# Exploring a nanobody interface with a cupin barrel

The target was a Cupin 2 conserved barrel domain-containing protein from Gammaproteobacteria.

Target sequence: MSLQNILQTFAVINPNKQVSTEIADSSLYQRLNEDYNSFKGCELVSCYTFDKDWDSWEIHPAGDELVILMSGLVTFVIESGVETRETCLSKPGDYVVVPKGHWHTARLSKSSTVLFITPGEDTQHRSA

Starting nanobody, numbered sequentially along the chain: QVQLVESGGGLVQPGGSLRLSCVASGFTVRLYAMNWFRQAPGKEREFVAGVEALSGTAYYADSVKGRFTVSRDDAKNTVYLQMNSLKPEDTGVYYCKRLAGKQQDALWGQGTQVTVSS

The two are predicted to dock like this:
């Protein structure tokens, strides 16, 4: 297969450990739902550059998420029961595991590029 | 092209009711968390109500619980806000929002004006 760039083309790992490529465009999440059995048992490998705080909270009920800093400076805010915990990713390769079923969001100090491995089945969002 | 179009706003007396509609085009509304926000003159937009993706489980700001009901009609690709027992403080422009997740840029409609006054 051809060379890919994770900033432009994401990877889906299906339940059988096969990898498909998906262009990161505005119809991505619709395709993930339609073409992957509502994303059951799948992982999305995605990469985003952020330049502002997230405007929403996110939760992944299907499993843990890996969050890996490629460049920049970003703080992830993770709820655990009644408490919140902040983890600052500041060096390339720094990572955090967001536990299954925990609401989380991101606060940015500068433009940051972050790699995610996400169990996307039933992911939910709420406004910050 | 993706878009959200709100309608159903108007002038109503205190204690009255209105039903707002948010029609989505270019995407399947069921796949996203969908929210209603409102903005009073001179104030920031504030959360009103929302539905979760897929399940459609509703959630509300404390100020509207028991008076407002949010729902989703998947066949019409539309989100509704039923507003009962309206008060002057409910006055504002009501916006429909599709939450973006990691893509950051939420999709907003243009808004519909709700005015509650005698």
């Amino acid at each position: 297969m051809s060379l890919q760039n994770i900033l432009q083309t994401f990877a889906v790992i299906n339940p059988n450990k096969q990898v498909s490529t998906e262009i990161a465009d505005s119809s991505l999440y619709q395709r993930l739902n339609e073409d992957y059995n509502s994303f059951k048992g799948c992982e999305l490998v995605s990469c985003y550059t952020f330049d502002k705080d997230w405007d929403s909270w996110e939760i992944h009920p299907a499993g843990d998420e890996l969050v890996i800093l490629m460049s920049g400076l970003v703080t992830f805010v993770i709820e655990s029961g009644v408490e919140t915990r902040e983890t600052c990713l500041s060096k390339p390769g720094d990572y955090v595991v967001v536990p299954k079923g925990h609401w989380h969001t991101a606060r940015l100090s500068k433009s940051s590029t972050v790699l995610f491995i996400t169990p996307g089945e039933d992911t939910q969002h709420r406004s910050a | 092209q993706v878009q959200l179009v709100e309608s159903g706003g108007g002038l109503v007396q205190p204690g009255g009711s209105l039903r707002l509609s948010c029609v989505a085009s270019g995407f399947t509304v069921r796949l996203y968390a969908m929210n209603w926000f409102r903005q009073a003159p001179g104030k920031e937009r504030e959360f009103v109500a929302g539905v979760e993706a897929l399940s459609g489980t509703a959630y509300y700001a404390d100020s509207v619980k028991g008076r407002f009901t949010v729902s989703r009609d998947d066949a019409k690709n539309t989100v509704y806000l039923q507003m009962n027992s309206l008060k002057p403080e409910d006055t504002g422009v009501y916006y429909c929002k599709r939450l973006a997740g990691k893509q950051q840029d939420a999709l907003w409609g243009q808004g519909t004006q709700v005015t509650v006054s005698s």

None of these binders was made or tested, so every structure and binding effect below is a prediction.

## CDR3 and the aromatic, acidic site

The first variant was Lys102Leu. In the starting design, which served as the initial reference, this CDR3 lysine lay against target Tyr48, Phe50, Trp54, Glu58 and Phe116 and formed salt bridges with Glu58 and Glu65. The variant was predicted to underperform the reference by a wide margin. No reliable bound structure emerged, perhaps because leucine lacks the reach and charge to pair with the glutamates.

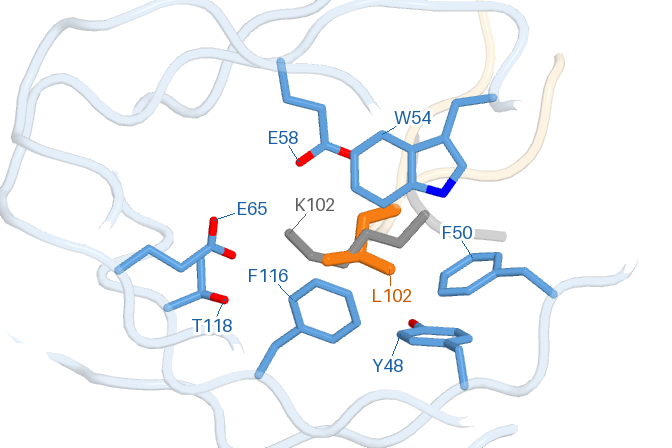
Lys102Leu beside target Tyr48, Phe50, Trp54, Glu58 and Glu65, with the old side chain gray, the new one orange and target residues blue. In every panel, a dashed line is a polar contact in that particular model; the text goes by what most predictions agree on, which may be fewer bonds.

Lys102Phe replaced the same lysine with an aromatic ring. The prediction flagged a large loss of affinity, and again the binder could not be placed with confidence. Matching the site's aromatic character was apparently no substitute for a flexible, positive side chain.

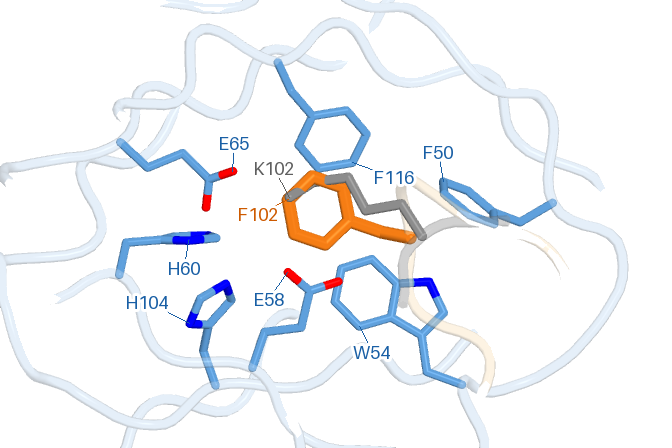
Lys102Phe beside target Phe50, Trp54, Glu58, Glu65 and Phe116.

## CDR2 and the C-terminal strand

Glu52Tyr changed a binder residue that touched target Gln124 and formed a salt bridge with Arg126. It made the modelled interaction neither appreciably stronger nor weaker, and was not kept. Tyrosine gave up the salt bridge but rested against target Trp103 as well as Gln124, plausibly an even trade.

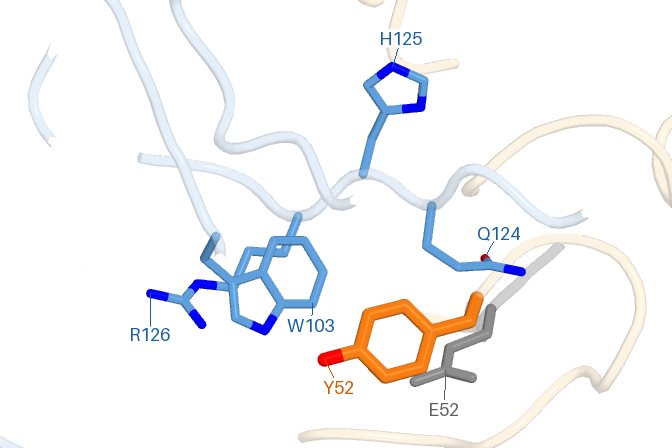
Glu52Tyr with target Trp103, Gln124, His125 and Arg126.

## The target helix and the surrounding contacts

Next came Leu31Tyr + Tyr32Phe + Gly101Pro. In CDR1, Leu31 contacted target Gln30 and Asn33, while Tyr32 only grazed Ser26, Tyr29 and Gln30. In CDR3, Gly101 brushed target Ser56, Glu58 and His125. Predicted binding improved, and this variant became the reference.

Tyr31 now also reached target Glu34, Phe32 settled against Tyr29, and Pro101 met Tyr29 and His125. Binder Gln103 shifted from target Tyr48 to Phe50 and Trp54 and hydrogen-bonded to the Asp55 backbone. Fuller coverage of the helix and a stiffer CDR3 may have helped, though no mutation can be credited alone.

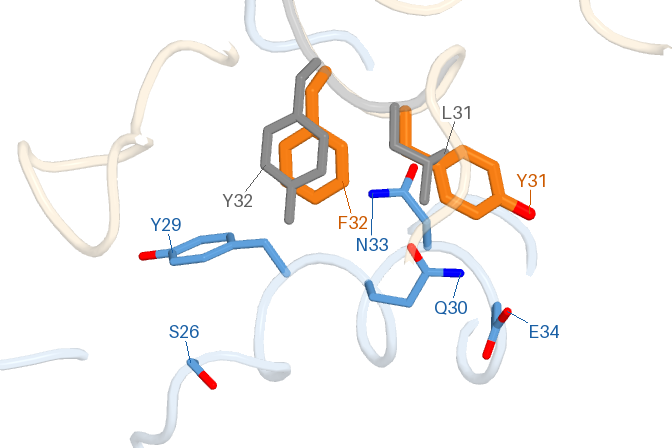
Leu31Tyr + Tyr32Phe with target Ser26, Tyr29, Gln30, Asn33 and Glu34.

Tyr59Glu + Gln103Lys + Asp105Leu altered both CDR2 and CDR3. Binder Tyr59 leaned on target Arg126, and Asp105 on Ser26. Gln103 touched target Phe50 and Trp54 and hydrogen-bonded to Ser56 and the Asp55 backbone. Relative to the reference, computed binding deteriorated sharply.

None of the new side chains held a lasting contact. Binder Ala33, Glu52 and Ala53 also lost their respective links to target His125, Arg126 and Gln124. That suggested a general loosening along this strand, whose cause was not isolated.

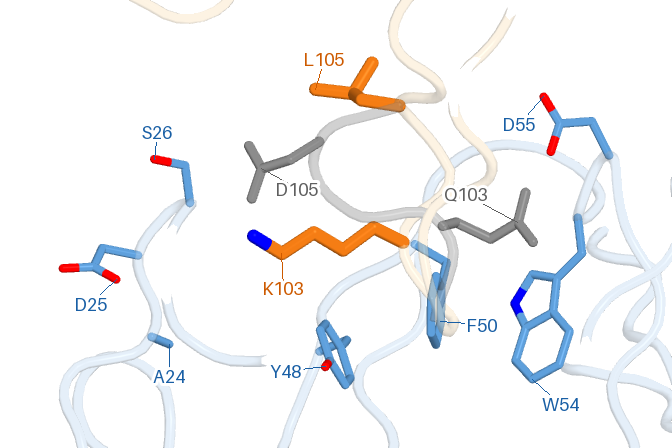
Gln103Lys + Asp105Leu with target Ser26, Tyr48, Phe50, Trp54 and Asp55.

## Around target Gln124

Glu52Tyr was then tried in the updated reference, where the glutamate still met target Gln124 and Arg126. Predicted binding was left essentially unchanged, so glutamate stayed. Tyrosine again exchanged the salt bridge for contact with target Trp103.

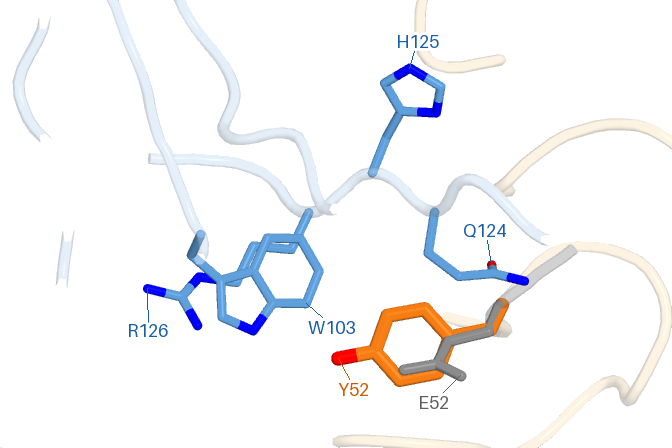
Glu52Tyr beside target Trp103, Gln124, His125 and Arg126.

In Tyr31Phe + Ala53Pro + Gln104Leu, the outgoing Tyr31 covered target Gln30, Asn33 and Glu34. Ala53 made a backbone hydrogen bond to target Gln124, and Gln104 by now lay against Tyr48. The variant fell far short of the reference in predicted binding.

Each replacement kept the same neighbors, but Pro53 touched Gln124 without the hydrogen bond. Binder Thr28 lost its backbone bond to target Gln30, while Phe32 left Tyr29 and Ala33 left His125. Proline's missing amide hydrogen offered one explanation, although the other mutations may have contributed.

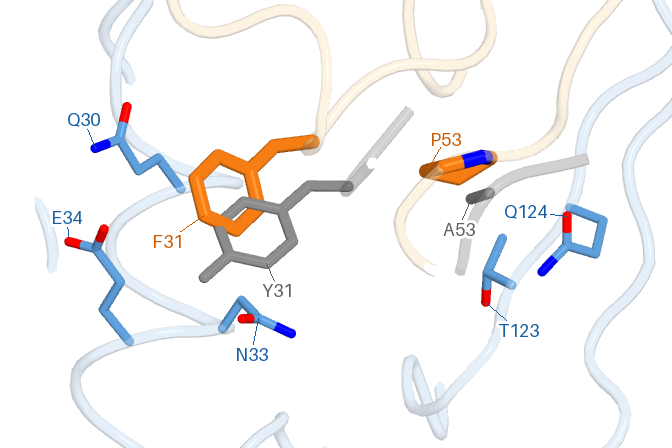
Tyr31Phe + Ala53Pro with target Gln30, Asn33, Glu34, Thr123 and Gln124.

Glu52Ala shortened the binder side chain that touched target Gln124 and paired with Arg126. The calculation pointed to a large affinity loss. Alanine retained only the Gln124 contact. Since tyrosine had been tolerated, this position seemed to need either the salt bridge or enough extra packing to replace it.

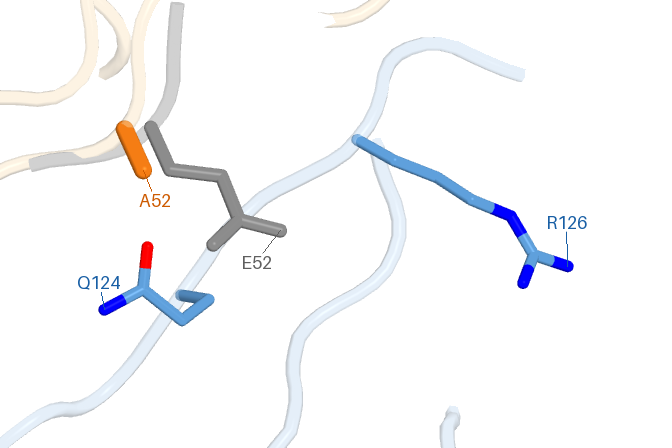
Glu52Ala with target Gln124 and Arg126.

## The Trp54 loop and the Arg126 strand

Gln103Gly removed the binder side chain beside target Phe50 and Trp54, at a residue that also hydrogen-bonded to Asp55 and Ser56. It made the predicted interaction stronger and was carried into the reference.

Glycine itself hardly met the target, but its neighbors adjusted. The backbone of binder Lys102 gained a hydrogen bond to target Trp54, Lys97 gained one to Ser127, and Gln104 moved from Tyr48 to Phe50. Pro101 let go of His125. Glycine's backbone freedom may have let CDR3 seat itself better.

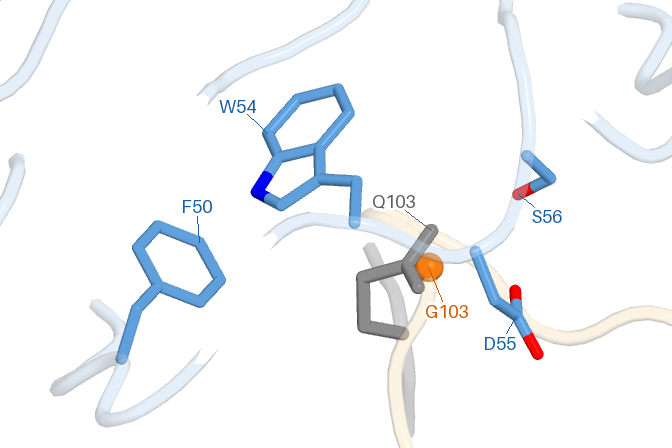
Gln103Gly with target Phe50, Trp54, Asp55 and Ser56.

Tyr59Lys replaced the binder ring resting on target Arg126. Binding was expected to deteriorate for this variant. Lysine found no stable partner, and the salt bridge from binder Glu52 to Arg126 disappeared. A ring can lie against arginine's flat, charged end, whereas another positive charge probably made a poor neighbor.

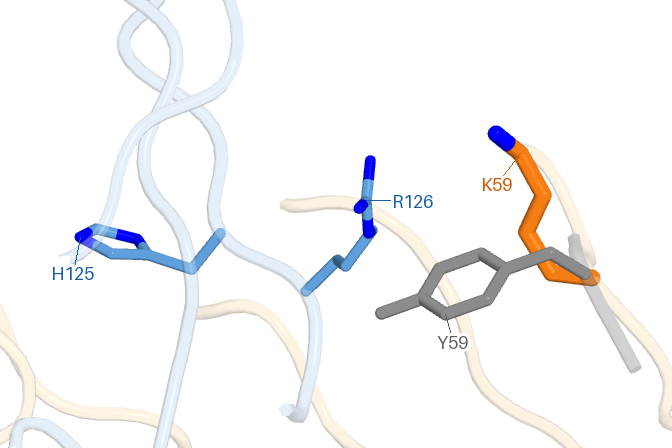
Tyr59Lys with target His125 and Arg126.

Glu52Tyr + Leu54Arg + Gly103Val followed. Binder Glu52 engaged target Gln124 and Arg126, Leu54 skimmed Asp122, and Gly103 lightly touched Trp54, Asp55 and Ser56. Modelled binding stayed about level with the reference, which was retained.

Tyr52 met target Trp103 and Gln124. Arg54 formed a salt bridge with target Asp122 and hydrogen bonds to Asn33 and the Thr123 backbone, while Val103 contacted Phe50 and Trp54. However, the contacts gained with Gly103 vanished, so gains and losses may have cancelled.

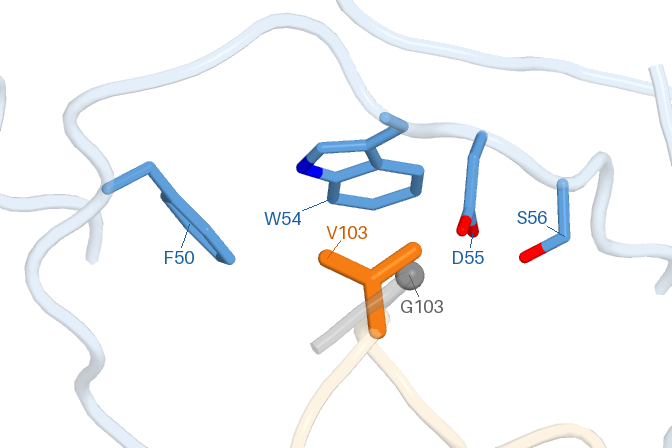
Gly103Val with target Phe50, Trp54, Asp55 and Ser56.

## CDR3 across the target's strands

Leu99Gly removed a binder side chain lying across target His125 and Arg126. When it was introduced, predicted binding weakened greatly. Glycine made no persistent contact, and binder Ala33 also lost His125. Leucine's bulk probably filled space against the strand and supported the packing nearby.

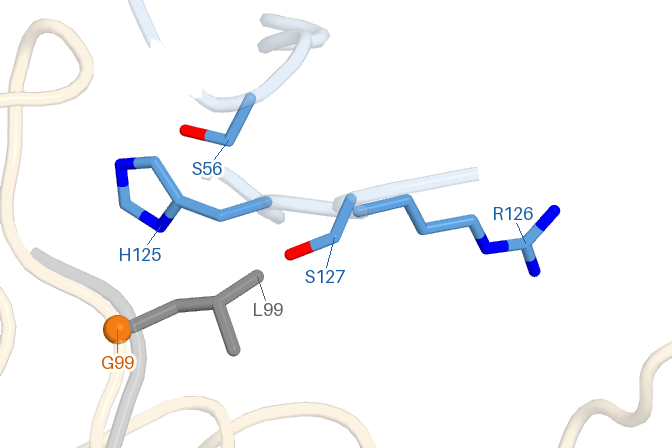
Leu99Gly with target Ser56, His125, Arg126 and Ser127.

Asn35Ser + Tyr59Phe + Lys102Arg came next. Binder Asn35 hydrogen-bonded to target Ser127, Tyr59 rested on Arg126, and Lys102 occupied the aromatic site with Glu58 and Glu65. The variant was predicted to underperform the reference severely.

Ser35 scarcely reached Ser127, while Phe59 still met Arg126. Arg102 packed less against target Glu58 but kept the salt bridges and aromatic contacts, adding a hydrogen bond to Thr118. These modest changes did not explain so large a drop.

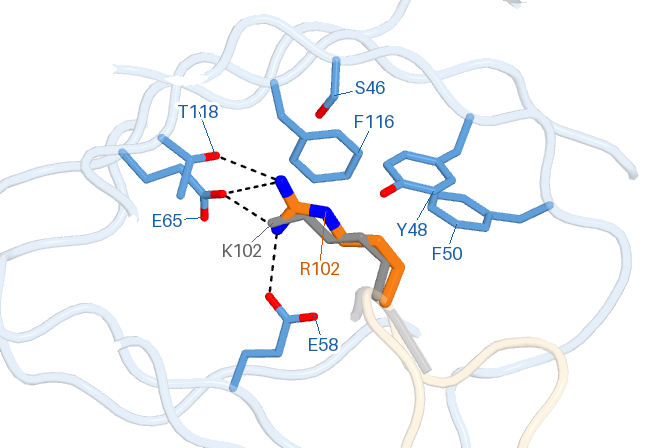
Lys102Arg with target Tyr48, Phe50, Glu58, Glu65, Phe116 and Thr118.

Phe32Trp + Leu99Asp + Lys102Arg combined the same lysine swap with changes to binder Phe32, which touched target Tyr29, and Leu99, which covered His125 and Arg126. The prediction signalled a steep affinity loss.

Trp32 left Tyr29 and only grazed target Ser26. Asp99 touched His125 and hydrogen-bonded to Ser127, but brought its negative charge close to target Asp55. Arg102 again kept the salt bridges and reached Thr118. Binder Thr28 lost its backbone bond to Gln30, although Tyr31 gained a hydrogen bond to Glu34 and binder Phe47 met Ser127 and Ala128. Charge repulsion, poorer helix packing and arginine's bulk were all possible causes.

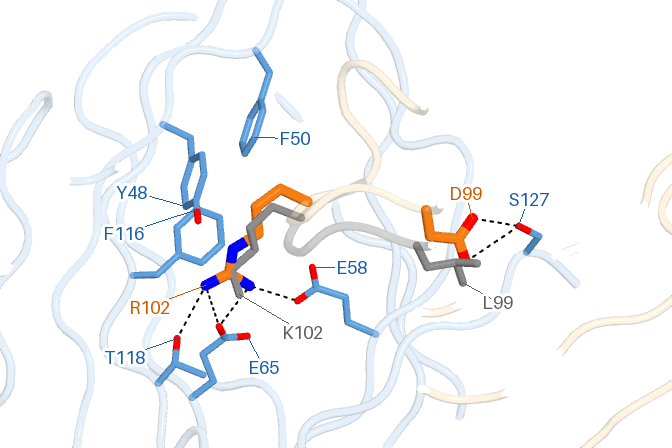
Leu99Asp + Lys102Arg with target Tyr48, Phe50, Glu58, Glu65, Thr118 and Ser127.

Lys97Ile replaced a binder lysine that formed a salt bridge with target Asp55 and a hydrogen bond to Ser127. The computed interaction was about as strong as before, and the reference stood.

Isoleucine had no regular partner. Binder Lys102 lost its backbone bond to target Trp54, and Gln104 moved from Phe50 to Tyr48. A new salt bridge from binder Asp105 to target Lys52, along with Pro101 returning to His125, may have compensated.

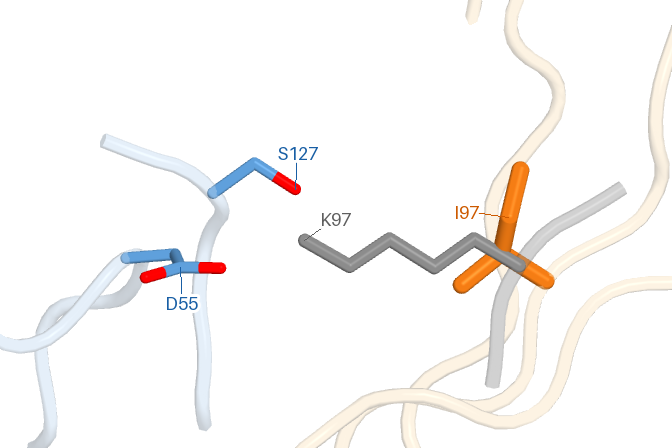
Lys97Ile with target Asp55 and Ser127.

## The whole interface

The best design carried Leu31Tyr + Tyr32Phe + Gly101Pro + Gln103Gly. It was predicted to bind far better than the starting nanobody, with a confidently modelled interface.

Final sequence: QVQLVESGGGLVQPGGSLRLSCVASGFTVRYFAMNWFRQAPGKEREFVAGVEALSGTAYYADSVKGRFTVSRDDAKNTVYLQMNSLKPEDTGVYYCKRLAPKGQDALWGQGTQVTVSS

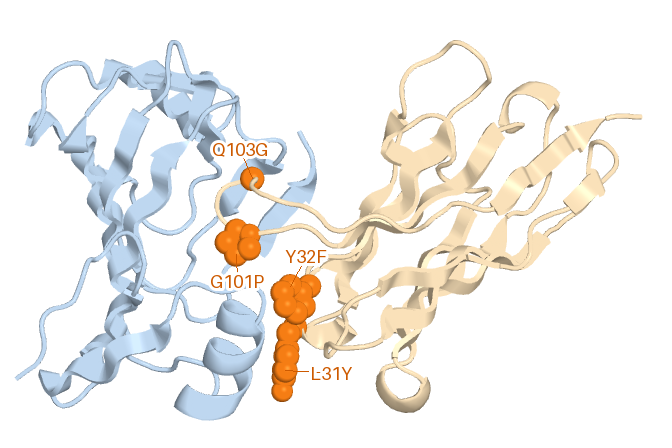
The final complex, with the target pale blue, the binder pale orange and side chains that differ from the start as orange spheres.

The predictions favored lysine at binder position 102, where a long, positive side chain could pass the target's aromatic rings and pair with Glu58 and Glu65. Along the strand from target Gln124 to Ser127, they favored hydrophobic bulk at binder position 99, tyrosine at 59, and either glutamate or tyrosine at 52. Against the helix, Tyr31, Phe32 and Pro101 were preferred as a set. Glycine suited position 103, apparently by helping its neighbors, while the charge at 97 appeared dispensable.

The predictions argued against leucine or phenylalanine at 102, alanine at 52, glycine at 99 and lysine at 59. Pro53, Asp99 and Arg102 also warranted caution, though each was seen only alongside other mutations.